# Fitting a minibinder to a cytochrome c domain

The surface this binder covers is a patchwork of short helical stretches and loops, with exposed backbone, small side chains, prolines and a few lysines. It belongs to a cytochrome c domain-containing protein from Pseudomonadota.

Target sequence: MKMKIVAAALLMTASLAAYAEEPEQLAKSKSCFACHAMAKKLVGPSFKDVAAKYKNDKGAEDKLILKVLQGGSGVWGAVPMPPNQVTDAEAHQLVRWVLAQK

The starting binder, a helical protein of 90 residues: NPLARSLLQFINAHIQFLEEVIEAEENGEEDYDDEDLDLMYPNLQMYITERFSRLFGGEKKDELKEREIKTARDALDFLLEAKEIVEKQL

This is the structural model for those sequences.
């Protein structure tokens, strides 16, 4: 009984860790680097520039999640960011990672 | 077709960007980080290929073959081929 409970707890902890894909690898798998780099502008803004723009915006996470899911336009130039094929959880993970860039 | 129009906008923006990269390279300028471009090229091909699959289905996907993209010229050639195919849908 006690050993089975401990093993189940360890499995659940390991499962939670296994859900934590590295955000940079997630961004690669979703083709984010076709337009974005970490520090320098390509077709789209660098992730550092995005983080700097929104650093004092308490609503930034929600705004950027919507842009990732539905696409965005007009903030950075004429070329819109197209909708991305990500789940809600993936969009949260990506946006939090972007906003943490310094 | 909104997907085709959106994809064409994406392609044209990248063609313009790559022409700037090529010009900078020919002039000996270090305007672009090689590490950023080396990451961008495979992401660019993955983006285009995925959209082709949705827009055209499996049969037309084969008209734009995957290739190794190592230079801005390689990427430009890939995008020009993709552009020609997409424009037939407009």
């Amino acid at each position: 009984m006690k050993m089975k409970i401990v093993a189940a707890a360890l499995l659940m902890t390991a499962s939670l860790a296994a859900y934590a894909e590295e955000p940079e690898q997630l961004a690669k798998s979703k083709s984010c680097f076709a337009c974005h780099a970490m520090a320098k502008k390509l077709v789209g803004p660098s992730f550092k520039d995005v983080a700097a723009k929104y650093k004092n915006d308490k609503g930034a996470e929600d705004k950027l999640i919507l842009k990732v899911l539905q696409g965005g336009s007009g903030v950075w130039g004429a070329v819109p960011m197209p909708p991305n094929q990500v789940t809600d959880a993936e969009a949260h993970q990506l946006v939090r990672w972007v906003l943490a860039q310094k | 077709n909104p997907l085709a129009r959106s994809l064409l906008q994406f392609i044209n923006a990248h063609i313009q960007f790559l022409e700037e990269v090529i010009e900078a390279e020919e002039n000996g300028e270090e305007d672009y980080d090689d590490e950023d471009l080396d990451l961008m090229y495979p992401n660019l091909q993955m983006y285009i290929t995925e959209r082709f699959s949705r827009l055209f289905g499996g049969e037309k996907k084969d008209e734009l073959k995957e290739r190794e993209i190592k230079t801005a010229r390689d990427a430009l050639d890939f995008l020009l081929e993709a552009k020609e195919i997409v424009e037939k849908q407009l």

Every structure and outcome here is a computer prediction, and none is confirmed by experiment. Each new design adds substitutions to the working design, meaning the best binder so far, and is compared with it.

## The second helix and target A34

How does M40W+N43I affect the favourability of binding? It is predicted to fall sharply. In the starting binder, M40 rests against target A34 and L42, while N43 hydrogen-bonds to the backbone of target F33. Tryptophan adds bulk and isoleucine removes a polar amide. Either could be harmful, but the altered binder cannot be placed reliably, so its contacts are unknown.

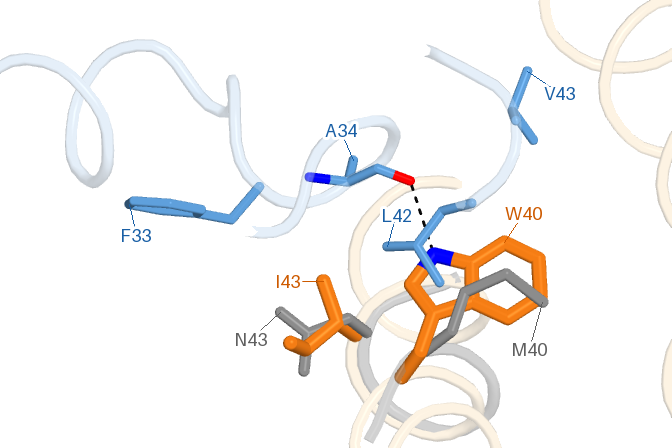
N43I and M40W near target F33, A34, L42 and V43, with the old binder laid onto the new pose, old side chains gray, new ones orange and target residues blue. Here and below, any dashes link polar atoms that lie close in one sampled model; the text counts only contacts that most of the models share.

What does H14W+M40V+L44W+Y47N do to binding? It severely impairs predicted binding. The substitutions replace binder H14, which hydrogen-bonds to the backbone of target A34, and binder Y47, which lies against target S31 and P82. Two new tryptophans may crowd the area around target A34, though the modelled complex is too uncertain to tell.

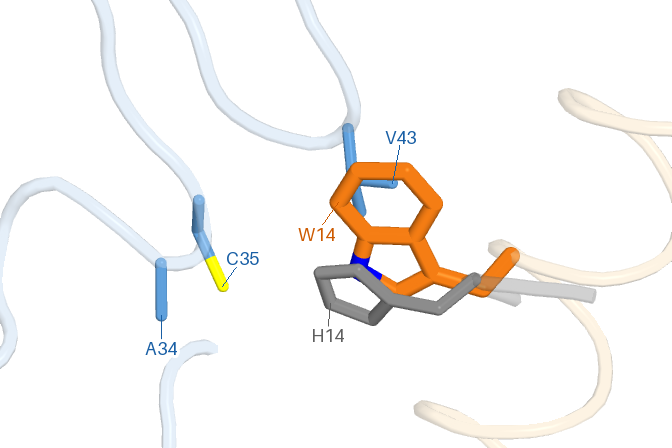
H14W beside target A34, C35 and V43.

Would L44I+Y47F make the binder hold the target any differently? Yes, it is expected to bind more strongly, and this becomes the working design. I44 settles against target A34, which leucine only grazed. F47 keeps the ring's contacts with target S31 and P82 and adds a backbone hydrogen bond to S31. Elsewhere, binder F10 reaches target A34, and binder D33 forms a salt bridge with target K40. These modest changes together seem to seat the helix more snugly.

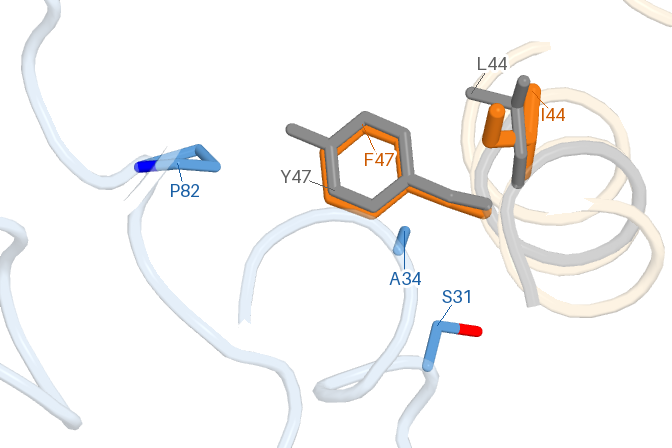
Y47F and L44I with target S31, A34 and P82.

## Around target S29, S31 and F33

How does binding respond to D31P+M46L? Its computed favourability rises, and both substitutions are kept. Their own contacts hardly change: P31 still skims target K40, and L46 leans on target S29 as methionine did. However, binder Y32 now meets target L42, and binder N43 gains a hydrogen bond to the backbone of target K28. Proline may steady its loop, but its share cannot be separated from leucine's.

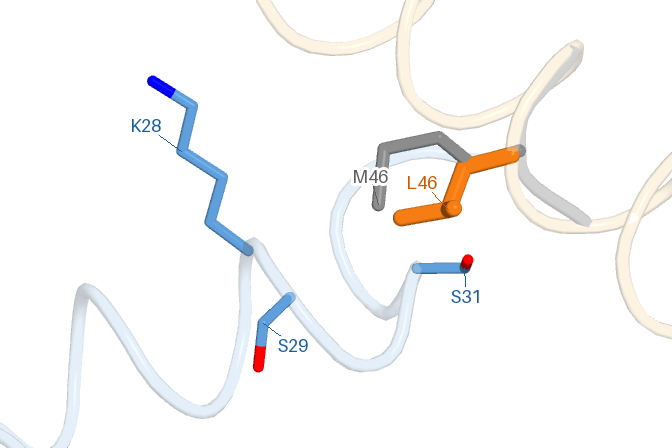
M46L near target K28, S29 and S31.

What is the effect of M40N+F52H+R54M? Modelled binding is greatly impaired. N40 gains hydrogen bonds to the backbone of target F33 and A34, but binder H14 loses its own bond to A34, and binder F10 shifts from target A34 and C35 to V79 and P82. M54 also loses arginine's hydrogen bond to target Q85, while H52 makes no lasting contact. The new bonds apparently fail to repay what is displaced.

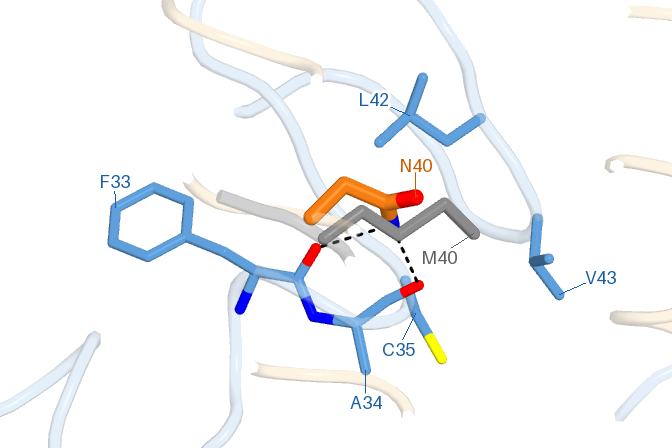
M40N among target F33, A34, C35, L42 and V43.

Would a design with D33E+L46F+F47R+E50D bind any differently? Yes, far more weakly, by prediction. E33 loses the salt bridge to target K40, F46 loses the contact with target S29, and D50 stays peripheral. R47 finds hydrogen bonds to target K30, S31 and N84 but leaves P82. Aromatic rings often stack well against proline, and a flexible, charged chain may be a poor replacement.

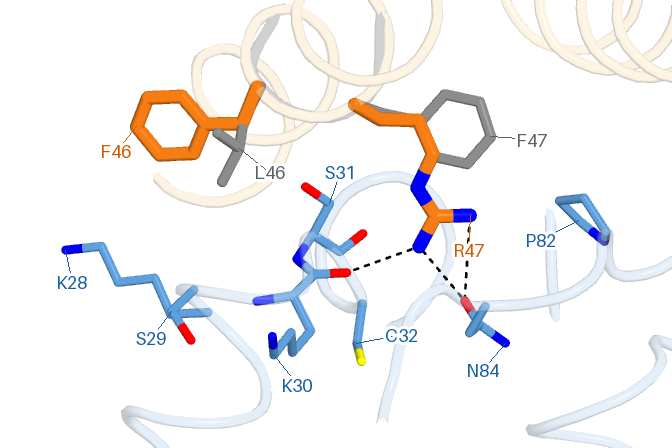
F47R and L46F with target K28 through C32, P82 and N84.

How does A13T+D33Y+L46T+F47W change the favourability of binding? The prediction is that it drops. W47 still covers target S31 and P82, and T13 adds a contact with target V43. Yet the backbone hydrogen bond from binder position 47 disappears, Y33 touches target K40 without a charge to pair with it, and the shorter T46 no longer reaches target S29. These losses plausibly outweigh the added packing.

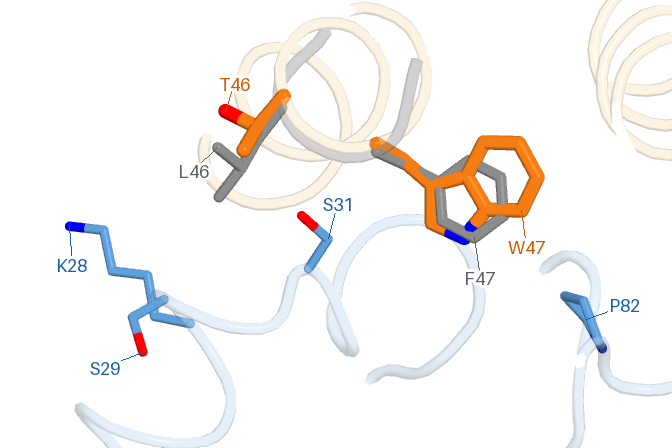
F47W and L46T near target K28, S29, S31 and P82.

What does E35S+M40Q+N43G+L46Q do to binding? It weakens predicted binding drastically, leaving no dependable structure of the complex. Binder E35 had no stable contact, but the other three residues all met the target. Glycine is a reasonable suspect, since it tends to loosen helices and replaces an asparagine bonded to the backbone of target K28 and F33.

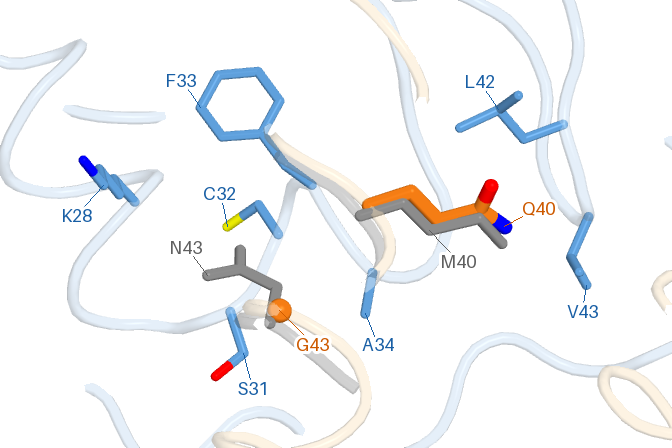
N43G and M40Q with target K28, S31 through A34, L42 and V43.

## The target's proline-rich loop and the patch beside it

Would A13F+F17M+F47Y+E50N alter the binder's hold? Yes, it is computed to be weaker. F13 touches only target V79, as alanine did, and N50 remains marginal. M17 keeps target L42 but lets go of V43. Returning to tyrosine at binder position 47 coincides with losing the backbone hydrogen bond to target S31, which suggests a preference for phenylalanine without proving it.

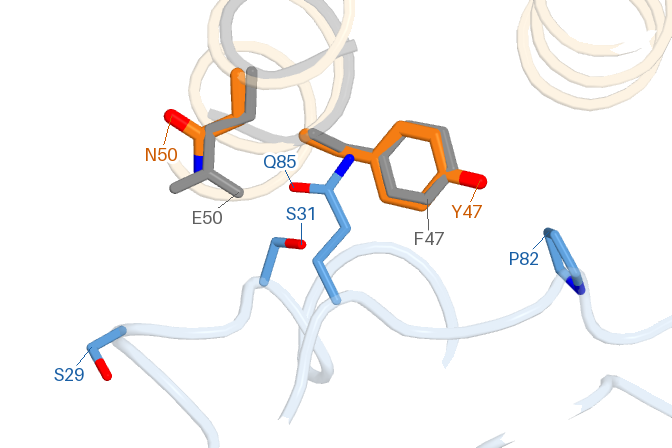
F47Y and E50N near target S29, S31, P82 and Q85.

How is binding affected by S6H+S53V+R54Q+E66N? It becomes more favourable in the prediction, so all four substitutions join the working design. H6 lies against target P83, which the smaller serine scarcely reached. Q54 preserves a hydrogen bond to target Q85, while V53 and N66 have no regular partner on the target. The new ring contact may help, even though binder R51 loses its bond to the backbone of target P83.

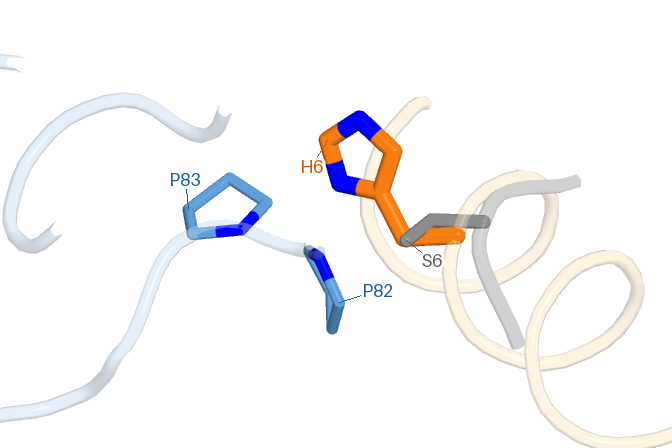
S6H beside target P82 and P83.

What happens to binding with M40K+N43R+R51Q? It is predicted to suffer badly. In the working design, N43 hydrogen-bonds to the backbone of target K28, C32 and F33, and arginine retains only the K28 bond. The new lysine bonds to the backbone of target A34 while binder H14 loses that bond, echoing the exchange seen with M40N. Q51 also slips off target Q85. Long, charged side chains appear ill suited to this close approach.

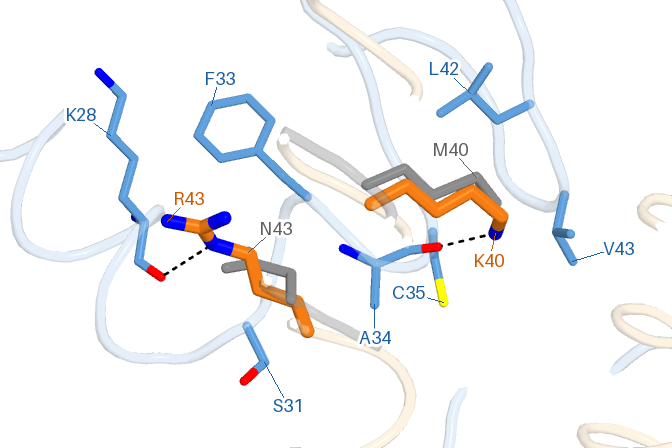
N43R and M40K with target K28, S31, F33 through C35, L42 and V43.

Would N43T+L46H+Q54L bind differently from the working design? Yes, much more weakly, as modelled. T43 still touches target S31, F33 and A34 but makes none of asparagine's hydrogen bonds, suggesting that filling this space is not enough. H46 gains a bond to the backbone of target S29, whereas L54 gives up the bond to target Q85. Binder I44 also parts from target A34.

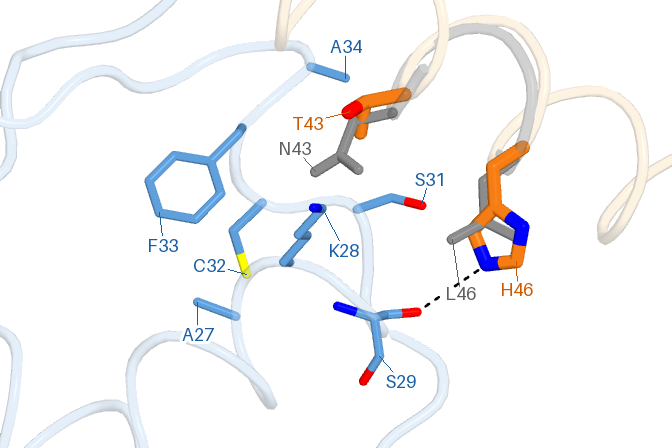
N43T and L46H along target A27 through S29 and S31 through A34.

## The first helix and its surroundings

How does H14Y+F47M affect the favourability of binding? It is expected to fall steeply. Y14 keeps the hydrogen bond to target A34 and adds packing on A34 and C35. M47, however, leaves target S31 and P82 for A34, and binder N43 loses its bond to target C32. The contacts point toward the missing ring at position 47, although the larger tyrosine could also shift the binder.

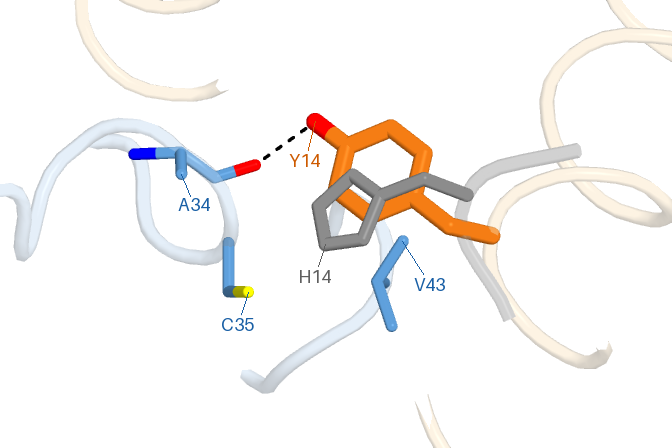
H14Y next to target A34, C35 and V43.

What does H6F+H14F do to binding? It impairs predicted binding. Both rings touch more of the target: F6 spans P80, P82 and P83, and F14 covers A34, C35 and V43. But a phenylalanine side chain cannot supply histidine's hydrogen bond to target A34, and binder F10 moves toward the target's prolines. Broader hydrophobic contact does not seem to compensate.

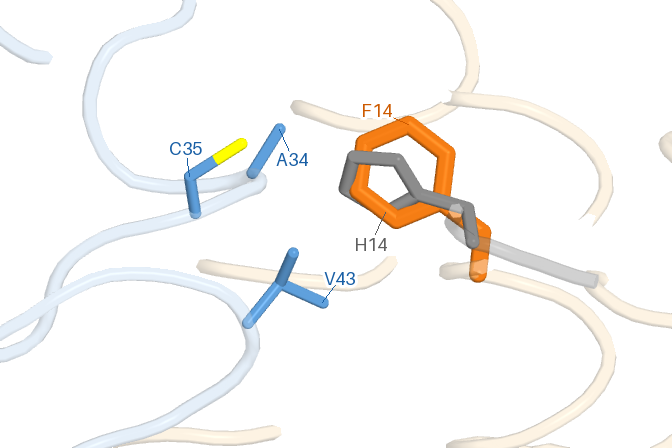
H14F with target A34, C35 and V43.

Would N12D+F52H+E84A make any difference? Yes, binding is predicted to be stronger, and the substitutions are carried forward. None of these binder positions touches the target consistently, before or after, so the contacts do not explain the gain.

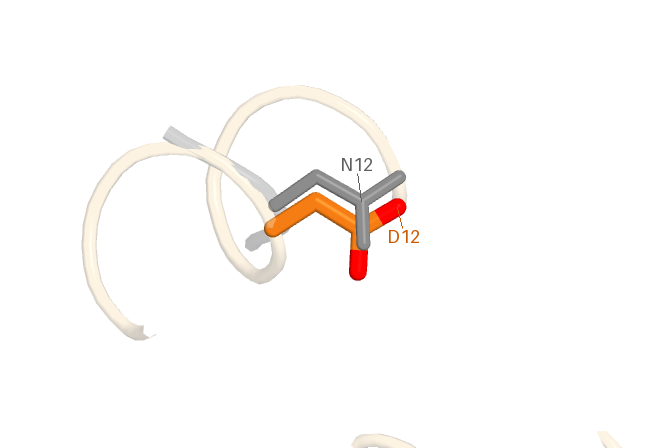
N12D on the binder, with no target residue near enough to draw.

How favourable is binding after F10I+L39F+I44V+F47L? It is computed to be far less favourable. F39 and V44 keep their predecessors' partners, but I10 trades target A34 for P82. L47 does the reverse and loses the backbone hydrogen bond to target S31. Binder H6, N43 and L46 also lose contacts, so replacing the two aromatic rings may disturb how both helices sit.

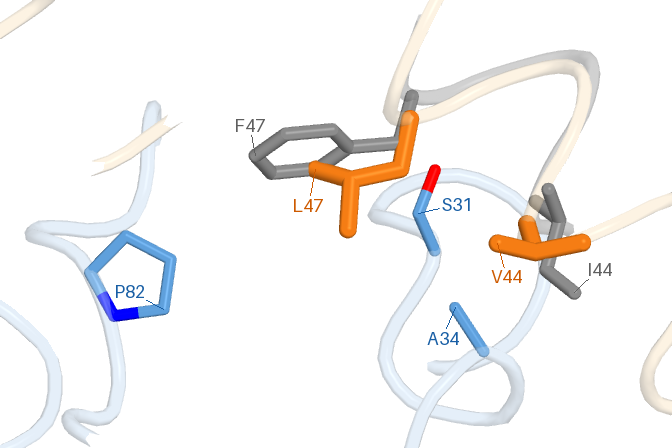
F47L and I44V near target S31, A34 and P82.

What effect does H14I+F47H+R51Q+Q54H have? It greatly weakens modelled binding. I14 retains target V43 but loses the hydrogen bond to A34. H47 bonds to target S31 without covering P82, and Q51 and H54 only brush target Q85. With several attachments loosened together, no single substitution can be blamed.

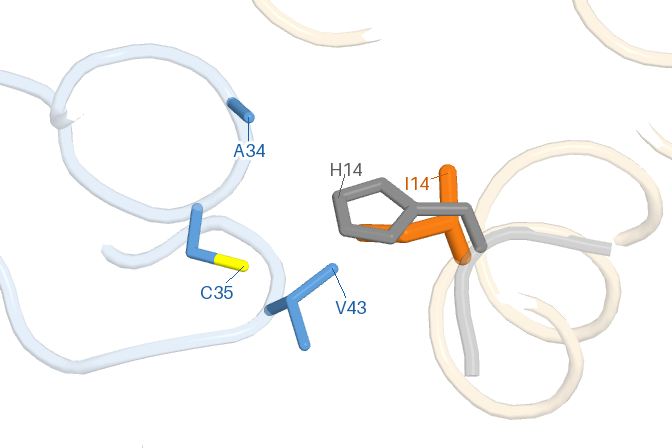
H14I beside target A34, C35 and V43.

## The interface as a whole

The best design overall combines L44I+Y47F, D31P+M46L, S6H+S53V+R54Q+E66N and N12D+F52H+E84A. It is predicted to bind far better than the starting binder, with a confidently modelled interface.

Its sequence: NPLARHLLQFIDAHIQFLEEVIEAEENGEEPYDDEDLDLMYPNIQLFITERHVQLFGGEKKDELKNREIKTARDALDFLLEAKAIVEKQL

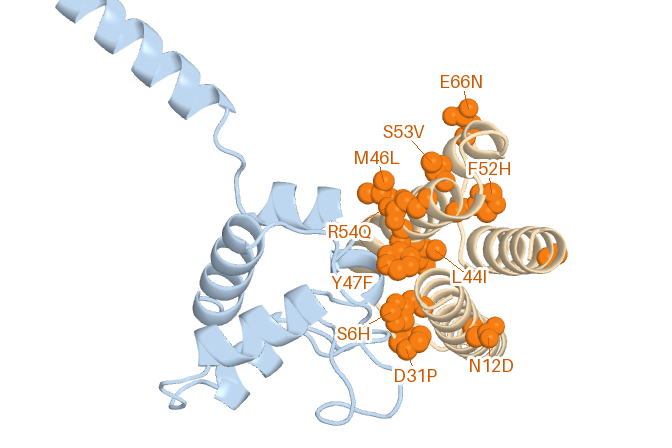
The final complex, with the target pale blue, the binder pale orange and side chains that differ from the start as orange spheres.

The predictions favour a binder that hydrogen-bonds to the target's exposed backbone and surrounds those bonds with closely fitted packing. Because substitutions come in groups, the preference at each position is an inference. At the centre, the favoured residues are asparagine at binder position 43 for the backbone of target K28, C32 and F33, histidine at 14 for the backbone of target A34, and phenylalanine at 47 against target S31 and P82.

Around them, hydrophobic side chains are favoured. Binder F10, M40 and I44 enclose target A34, binder F17 covers target L42 and V43, and binder L39 and L46 meet target K28, F33 and S29. At the rim, binder H6 rests on target P83, the binder's P31 and Y32 meet target K40, and the polar R51 and Q54 of the binder engage target Q85.

The predictions argue against replacing binder N43, H14 or F47, and against very bulky or polar residues at binder position 40. Above all, they disfavour gaining a hydrogen bond or a larger contact at the price of this central arrangement.